Fitting a small helical binder to translation initiation factor IF-3

This site asks a binder to cover greasy side chains while accommodating charges of both signs close by. It lies on translation initiation factor IF-3 from the Patescibacteria group, and the sequence may represent only one domain. Leucines, phenylalanines and a valine share its helices and strands with arginines, lysines and glutamates.

The target: MFFSLLKKLKINNQITAPELRVADETGQQIGIMSRDEALKLAKEKGLDLIEFAPMAKPPVARIMDYGKYAYREEKEGRKQKAKQKRDALKTVRIGLNAGLNDLKTKAEKADEFLEEGLKVQIELMLKGRAKYQKAFSDLGKQKVEEFLKLITVPIKLISELKKQPKGFNVTIVKQ

The starting binder, a 64-residue miniprotein: MSEEEQEEMFELMFKQSLEAWKLGMLTDEEQKNLLKQYLKKYPNTPKAYKKAKKEFKEEIKKFR

Computed backbone of the complex, before any changes:
Amino acid sequence: MFFSLLKKLKINNQITAPELRVADETGQQIGIMSRDEALKLAKEKGLDLIEFAPMAKPPVARIMDYGKYAYREEKEGRKQKAKQKRDALKTVRIGLNAGLNDLKTKAEKADEFLEEGLKVQIELMLKGRAKYQKAFSDLGKQKVEEFLKLITVPIKLISELKKQPKGFNVTIVKQ
Amino acid sequence: MSEEEQEEMFELMFKQSLEAWKLGMLTDEEQKNLLKQYLKKYPNTPKAYKKAKKEFKEEIKKFR
């Protein structure tokens, strides 16, 4: 995925813009020049011309070794993706009238997400006038608490189980 | 293009232009305008857009 995104960068002859804002390999601004002038300069330095901001006017390009750039970005992308996966949030929705079998199935799903290291948000929505009635609010809270007991993975609540205008919400992680 | 692919393309475009901005190749206004253009090109990117705006504000504080 990250490797395929790096392939979408335009480099050297792939760059079609007639003029570019150019920085050199040290990051120093060189100025605005034609594409052909920028390509010549990169070639003289034994480096590549890489289009960084194609939607700028004129586009911004940098002279640098593409291999070093691609390796750095691939490494940074793998690190970011691993962190994003650990911080990803999955929502499991339960209904006020959900039966035990439905709750067990959803609890098994929550267990799977938790074992993967994901955050799980348990959401129960109260609809219509039920969201204003204390009896349904009490039932909603109780239903969420019952659902949490069906989860077999050790959990830690990272948000409070609070009534919100539309129902109940709580976020959990594997302990 | 899937929503996930749009999020990734937005993030790539932002990262690249932010690096150009850090080098002084783009003004603050040009980067803000580019963020709007990225959203127009990849409209299903509410997470990436919000994150990019926050990150850019933080970077401005570092360079000021």

Every structure and every effect of a sequence change described here is inferred by computation, not measured. Replacements are always in the binder, and each mutant is built from and compared with the incumbent, the best design so far.

Binder Gln16, in the first helix, rests against target Leu9. Is Gln16Asn predicted to hurt binding? No, it helps greatly, and the mutant becomes the incumbent. Asn16 lies against target Phe52 and hydrogen-bonds to Tyr69. Elsewhere, binder Leu12 moves from target Leu5 to Leu6, and binder Glu8 pairs with target Lys81. The shorter amide may let the whole helix seat better.

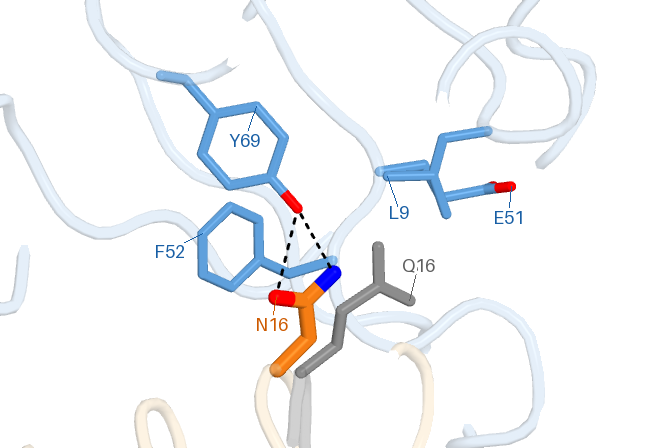
Gln16Asn near target Leu9, Phe52 and Tyr69, with the old side chain gray, the new one orange and target residues blue. In every panel, a dashed line is a polar contact in that particular model; the text goes by what most predictions agree on, which may be fewer bonds.

Glu11, in the same helix, only grazes target Gln84. Does Glu11Ser improve modelled binding? No, it is neither better nor worse, and Glu11 stays. Serine finds no lasting partner, but there was probably little to lose.

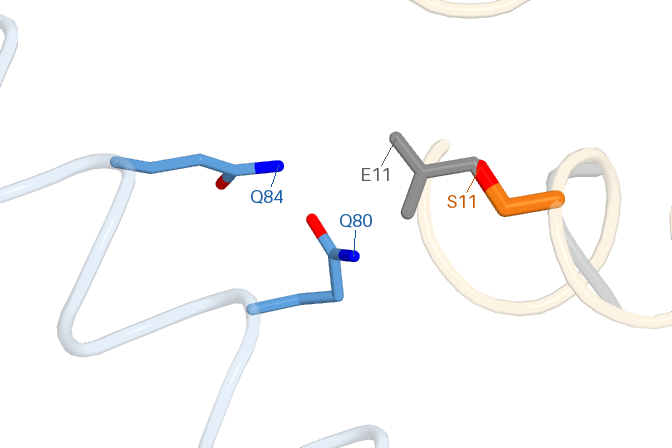
Glu11Ser beside target Gln80 and Gln84.

Lys15, a turn farther along, forms salt bridges with target Glu73 and Glu76. Is Lys15Arg expected to bind less or more avidly than the incumbent? More avidly, and it is carried forward. Arg15 keeps the bridge to Glu73 and lies against Glu76, while binder Glu11 gains a hydrogen bond to target Gln84. The long reach and broad charged tip of arginine may suit this acidic patch.

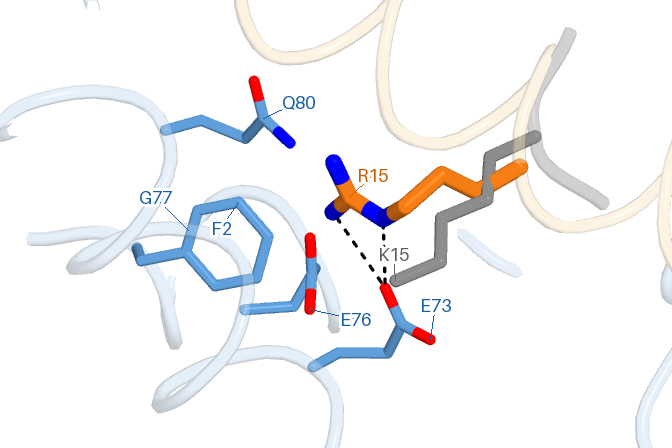
Lys15Arg with target Glu73, Glu76 and Gln80.

Glu30, in the second helix, pairs with target Arg21. Does Glu30Tyr reduce predicted binding? Yes, so Glu30 stays. The tyrosine reaches target Ala56 and hydrogen-bonds to the Lys57 backbone, but the salt bridge goes, as does the backbone hydrogen bond from binder Met25 to Arg21. The new contacts apparently cannot repay that lost hold on the arginine.

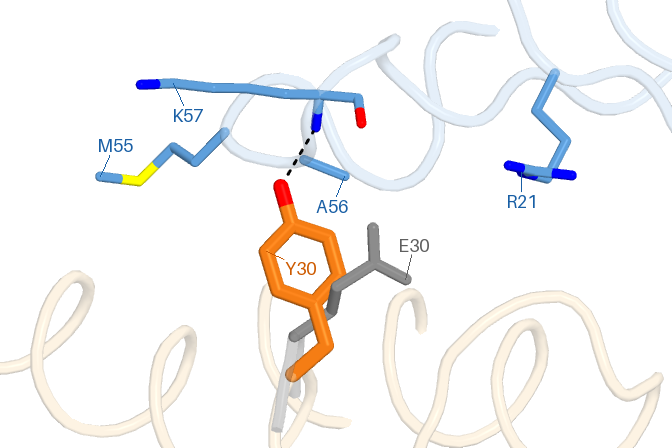
Glu30Tyr with target Arg21, Ala56 and Lys57.

Glu19, in the first helix, leans on target Phe52 and forms salt bridges with Arg62 and Arg72. Does Glu19Leu lower the computed affinity? Yes, it does, and the mutant is dropped. Leucine still meets Phe52 but cannot pair with the arginines, and binder Leu23 loses contact with Arg62. The negative charge seems to matter more here than extra hydrophobic surface.

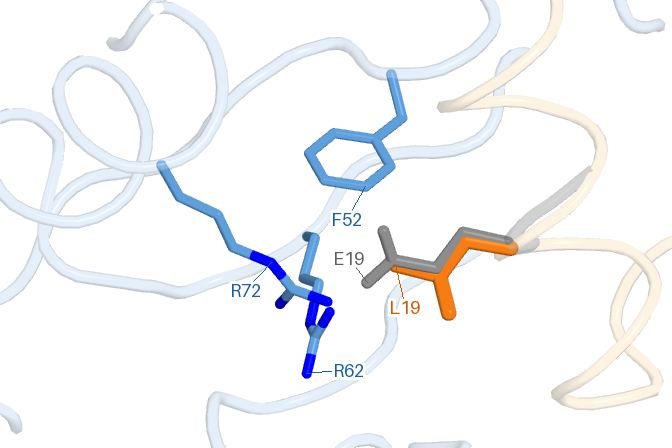
Glu19Leu among target Phe52, Arg62 and Arg72.

Lys51, in the third helix, hydrogen-bonds to target Gln80. Is Lys51His modelled as a stronger or weaker binder? Neither, and the incumbent stands. Histidine just brushes Gln80 and Lys83, while binder Glu11 comes against Gln80. The lysine's hydrogen bond is probably worth little.

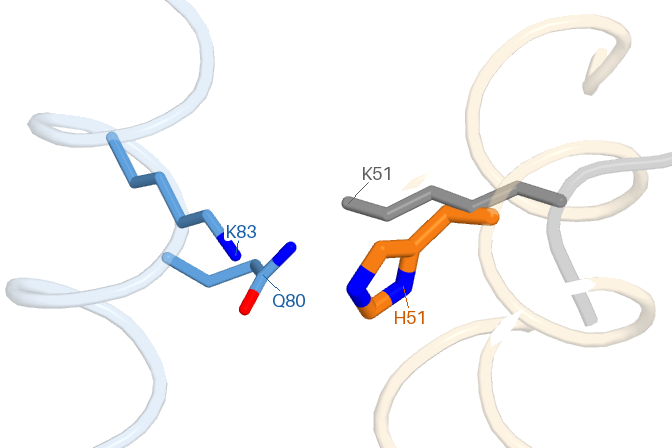
Lys51His near target Gln80 and Lys83.

The binder's terminal Met1 touches target Lys8, Glu19 and Glu30 hold their arginines, and Lys41 in the second helix rests on target Met55. Would Met1Glu/Glu19Lys/Glu30Asp/Lys41Ile be expected to hurt binding? Yes, badly, and none of it is kept. Glu1 pairs with Lys8 and Ile41 stays on Met55. Lys19 trades its arginines for target Glu73, and the shorter Asp30 no longer holds Arg21. Losing the arginine bridges is a plausible cause, though no single replacement can be blamed.

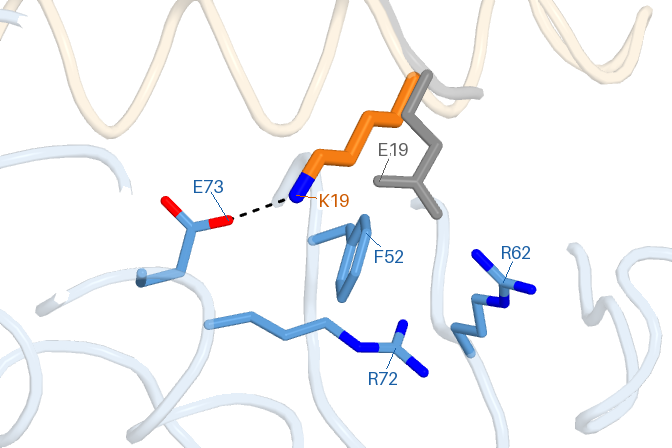
Glu19Lys with target Phe52, Arg62, Arg72 and Glu73.

Lys41 rests on target Met55 without forming a salt bridge. Is Lys41Glu a predicted improvement? No, it makes no real difference, and Lys41 stays. Glutamate touches Met55 too, which suggests that the contact uses the side chain's carbon stem and is indifferent to its charge.

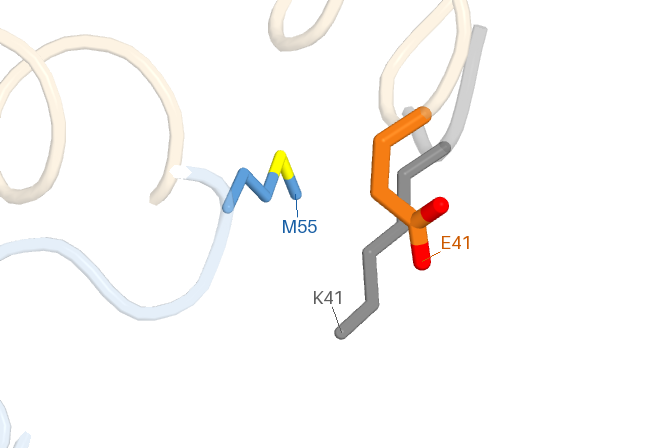
Lys41Glu beside target Met55.

In the first helix, Glu11 hydrogen-bonds to target Gln84, Ala20 sits on Val60, and Leu23 touches Gly27 and Arg62 with a backbone hydrogen bond to Gln29. Gln37, in the second, meets target Met55. Should Glu11Arg/Ala20Arg/Leu23Phe/Gln37Met bind less or more avidly? Far less avidly in the prediction, and it is discarded. No reliable bound arrangement emerges, so its contacts cannot be read. Arginine in alanine's small space, near target Arg62, could both crowd and repel, but that is conjecture.

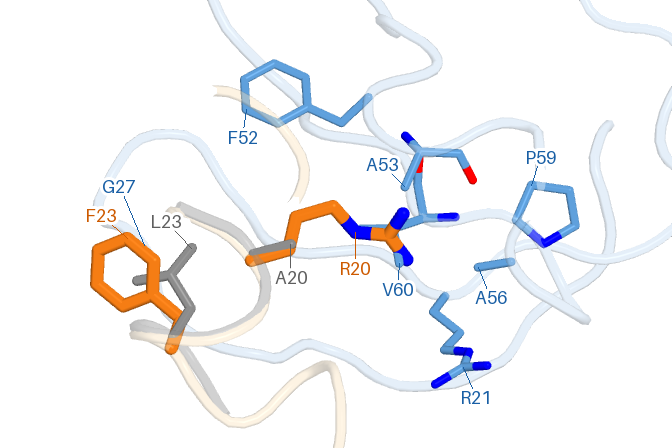
Leu23Phe and Ala20Arg laid onto the earlier design's pose, near target Gly27, Phe52 and Val60.

Arg15 pairs with target Glu73 and lies along Glu76. Does Arg15His reduce modelled binding? Yes, and arginine is retained. Histidine makes no steady contact, and the bond from binder Glu11 to target Gln84 disappears. Shorter and mostly uncharged, it probably cannot serve the acidic patch as lysine and arginine do.

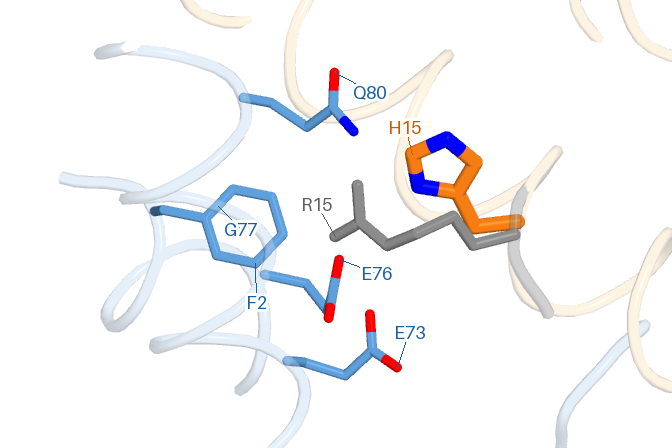
Arg15His with target Glu73, Glu76 and Gln80.

Gly24, in the loop after the first helix, makes only a glancing contact with target Gln29. Does Gly24Asn reduce the expected affinity? No, it leaves it about as it is, and glycine stays. Asn24 has a backbone hydrogen bond to Gln29, with no evident benefit. Asparagine often adopts the turn shapes that glycine favors, which may explain the tolerance.

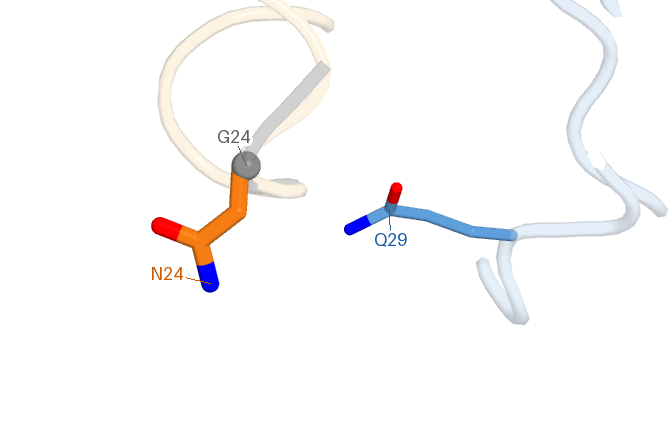
Gly24Asn next to target Gln29.

Leu23 lies against target Gly27 and Arg62, with a backbone hydrogen bond to Gln29. Is Leu23Met predicted to be stronger or weaker than the incumbent? About on par, so leucine remains. Methionine keeps these contacts, presumably because it offers similar nonpolar bulk.

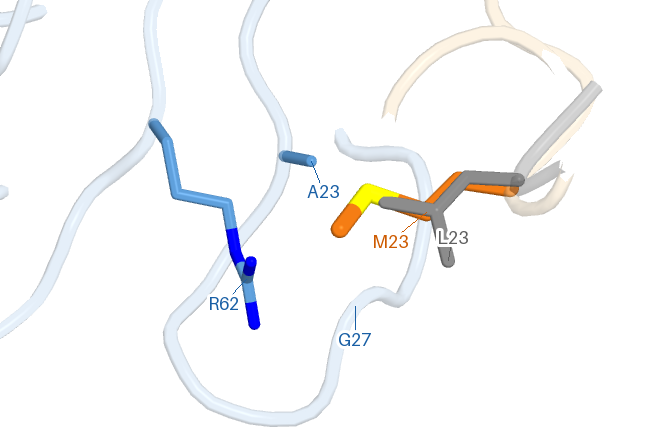
Leu23Met with target Ala23, Gly27 and Arg62.

Glu8, in the first helix, touches target Leu5 and pairs with Lys81, and Gln37 meets Met55. Binder Thr27 in the loop and Leu39 in the second helix have no steady partners. Does Glu8Phe/Thr27Ser/Gln37Leu/Leu39Ala hurt computed binding? No, it is essentially neutral, and is not adopted. Phe8 gives up the salt bridge and lies against target Phe2 and Leu5, Leu37 keeps Met55, and the other two stay clear of the target. Gains and losses may cancel.

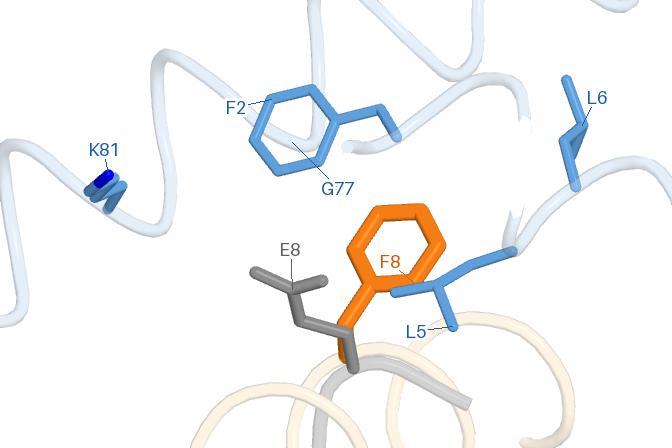
Glu8Phe near target Phe2, Leu5 and Lys81.

Met25, in the loop, nestles among target Arg21, Val22, Ala23, Gln29 and Val60, with a backbone hydrogen bond to Arg21. Does Met25Phe improve predicted binding? No, it is a large regression, and methionine stays. Phenylalanine keeps the same partners, but binder Leu23 loses target Arg62 and binder Leu26 loses Val60. The rigid ring may lever its neighbors away where a flexible chain can mold itself to the surface.

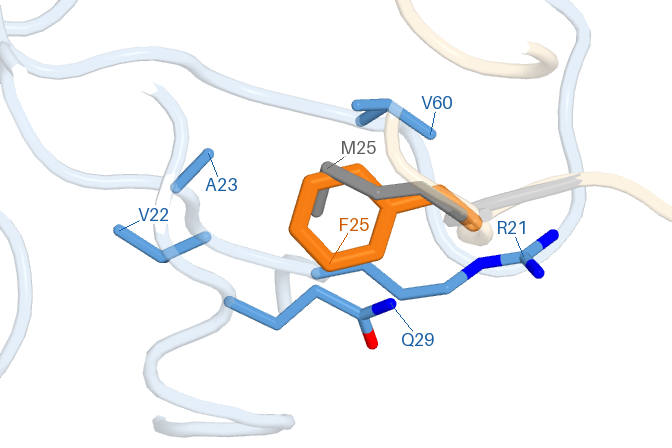
Met25Phe among target Arg21, Val22, Ala23, Gln29 and Val60.

Glu8 meets target Leu5 and Lys81, Ala20 sits on Val60, Leu39 has no steady partner, and Lys51 bonds to Gln80. Is Glu8Phe/Ala20Val/Leu39Ala/Lys51Glu expected to bind less or more avidly? More avidly, and all four replacements enter the incumbent. Phe8 lies against target Phe2 and Leu5, and Val20 reaches Phe52 and Arg62 as well as Val60. Ala39 and Glu51 have no lasting target contact. Since Glu8Phe and Leu39Ala also appeared in a neutral mutant, fuller packing by valine is a tempting explanation, but it is never tested alone.

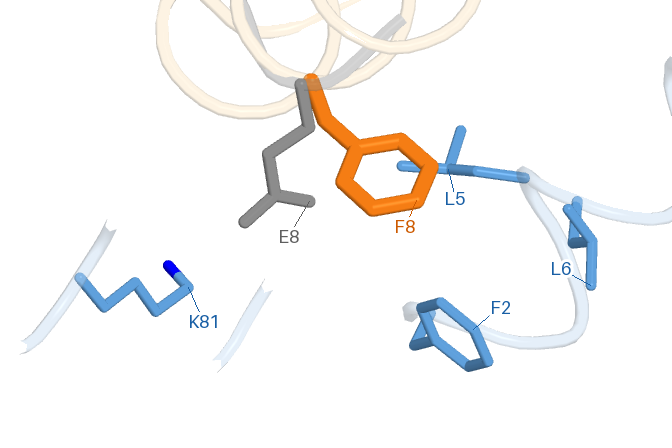
Glu8Phe with target Phe2, Leu5, Leu6 and Lys81.

Asn16 now touches target Phe52 and Tyr69, hydrogen-bonding to the latter. Does the reversion Asn16Gln reduce modelled binding? Yes, and asparagine stays. Glutamine keeps these interactions and even adds target Leu9, so the contacts do not explain the loss. The shorter amide is preferred in both backgrounds, evidently for something subtler than the hydrogen bond alone.

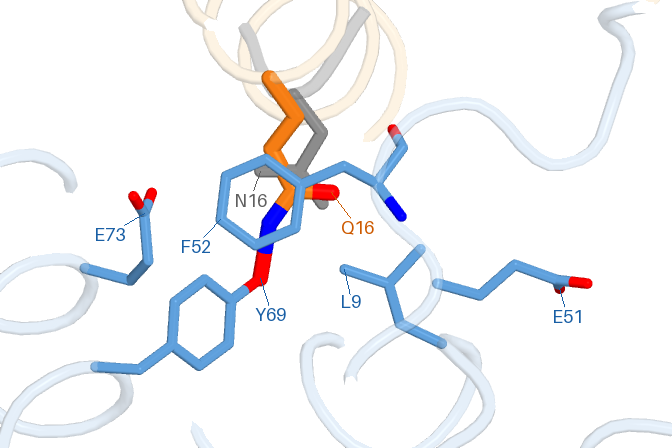
Asn16Gln with target Leu9, Phe52 and Tyr69.

Along the first helix, Glu4 touches target Met1 and pairs with Lys81, Met9 lies on Leu5 and Lys8, and Leu12 meets Leu6, Leu9 and Glu73. Arg15 engages target Glu73, Glu76 and Gln80. Does Glu4Asp/Met9Arg/Leu12Lys/Arg15His lower the predicted affinity? Yes, sharply, and it is rejected. Asp4 only skims target Gln84, Arg9 hydrogen-bonds to the Leu5 backbone, Lys12 pairs with Glu73, and His15 again lacks a steady partner. Arg15His was harmful alone, and putting charges against the target's leucines probably adds to the damage.

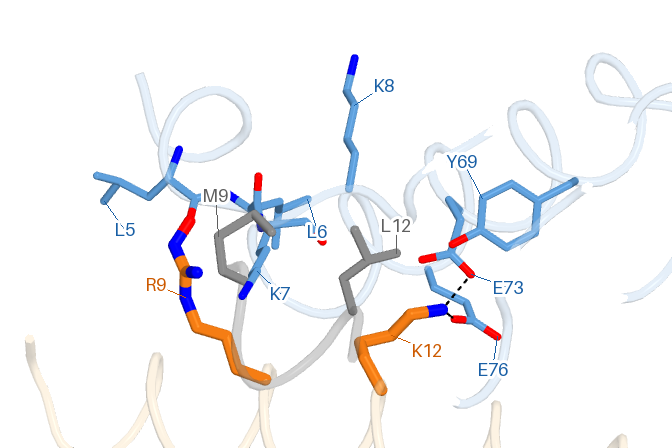
Leu12Lys and Met9Arg near target Leu5, Leu6, Lys8 and Glu73.

Leu12 meets target Leu6, Leu9 and Glu73, and Glu19 holds Phe52, Arg62 and Arg72. In the second helix, Leu34 touches target Met55 and Ala56, and Gln37 touches Met55. Is Leu12Tyr/Glu19Thr/Leu34Ile/Gln37Leu computed to be stronger or weaker? Far weaker, so the incumbent stands. The model cannot place this mutant on the target with confidence. Removing the acid at position 19 fits the earlier setbacks, but the other replacements may share the blame.

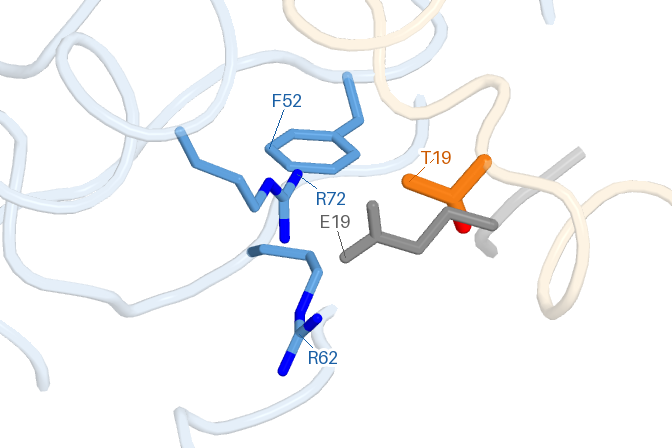
Glu19Thr laid onto the earlier design's pose, with target Phe52, Arg62 and Arg72.

Thr45, in the loop before the third helix, makes no steady contact with the target. Is Thr45Ser predicted to hurt binding? No, it is essentially neutral, and threonine stays. Serine also stays clear, so the lost methyl group probably goes unnoticed at the interface.

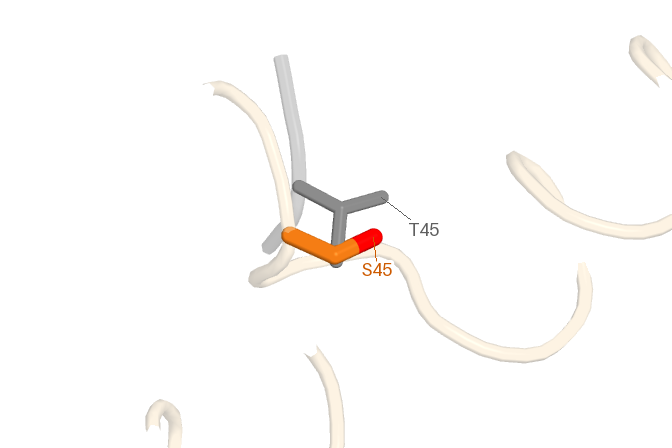
Thr45Ser, with no target residue close enough to be drawn.

The best design overall carries Glu8Phe/Lys15Arg/Gln16Asn/Ala20Val/Leu39Ala/Lys51Glu. It is predicted to bind far better than the start, with a confidently modelled interface.

Its sequence: MSEEEQEFMFELMFRNSLEVWKLGMLTDEEQKNLLKQYAKKYPNTPKAYKEAKKEFKEEIKKFR

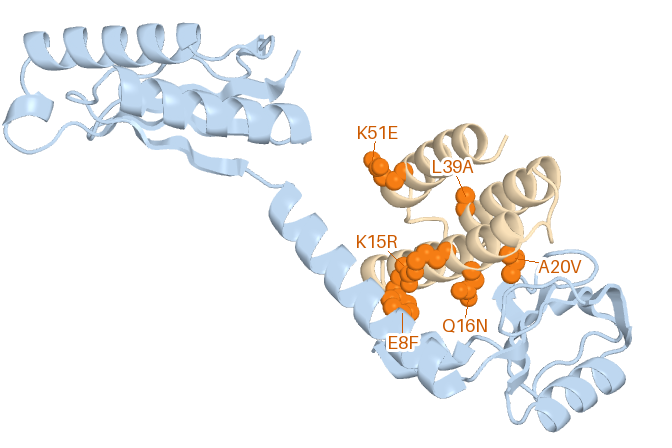
The whole final complex, with the target pale blue, the binder pale orange and the side chains that differ from the start as orange spheres.

What, then, does this target want? The predictions favor a first helix that matches charges along its length: arginine at binder position 15 for target Glu73 and Glu76, and glutamate at 19 for Arg62 and Arg72. Between them, position 16 prefers asparagine to glutamine beside target Phe52 and Tyr69. The loop needs flexible Met25 against the strand bearing target Arg21, with binder Glu30 pairing with that arginine.

Around these, the predictions favor nonpolar cover, though the evidence for most of it comes from combined replacements. Binder Phe8, Met9 and Leu12 face the target's first helix, Val20 covers target Val60 and Phe52, and leucine or methionine serves at 23. Binder positions 11, 24, 41, 45 and 51 tolerate the single replacements tried. The changes to avoid are removing the acid at 19, histidine at 15, phenylalanine at 25 and tyrosine at 30, and, less certainly, charges at 9, 12 or 20.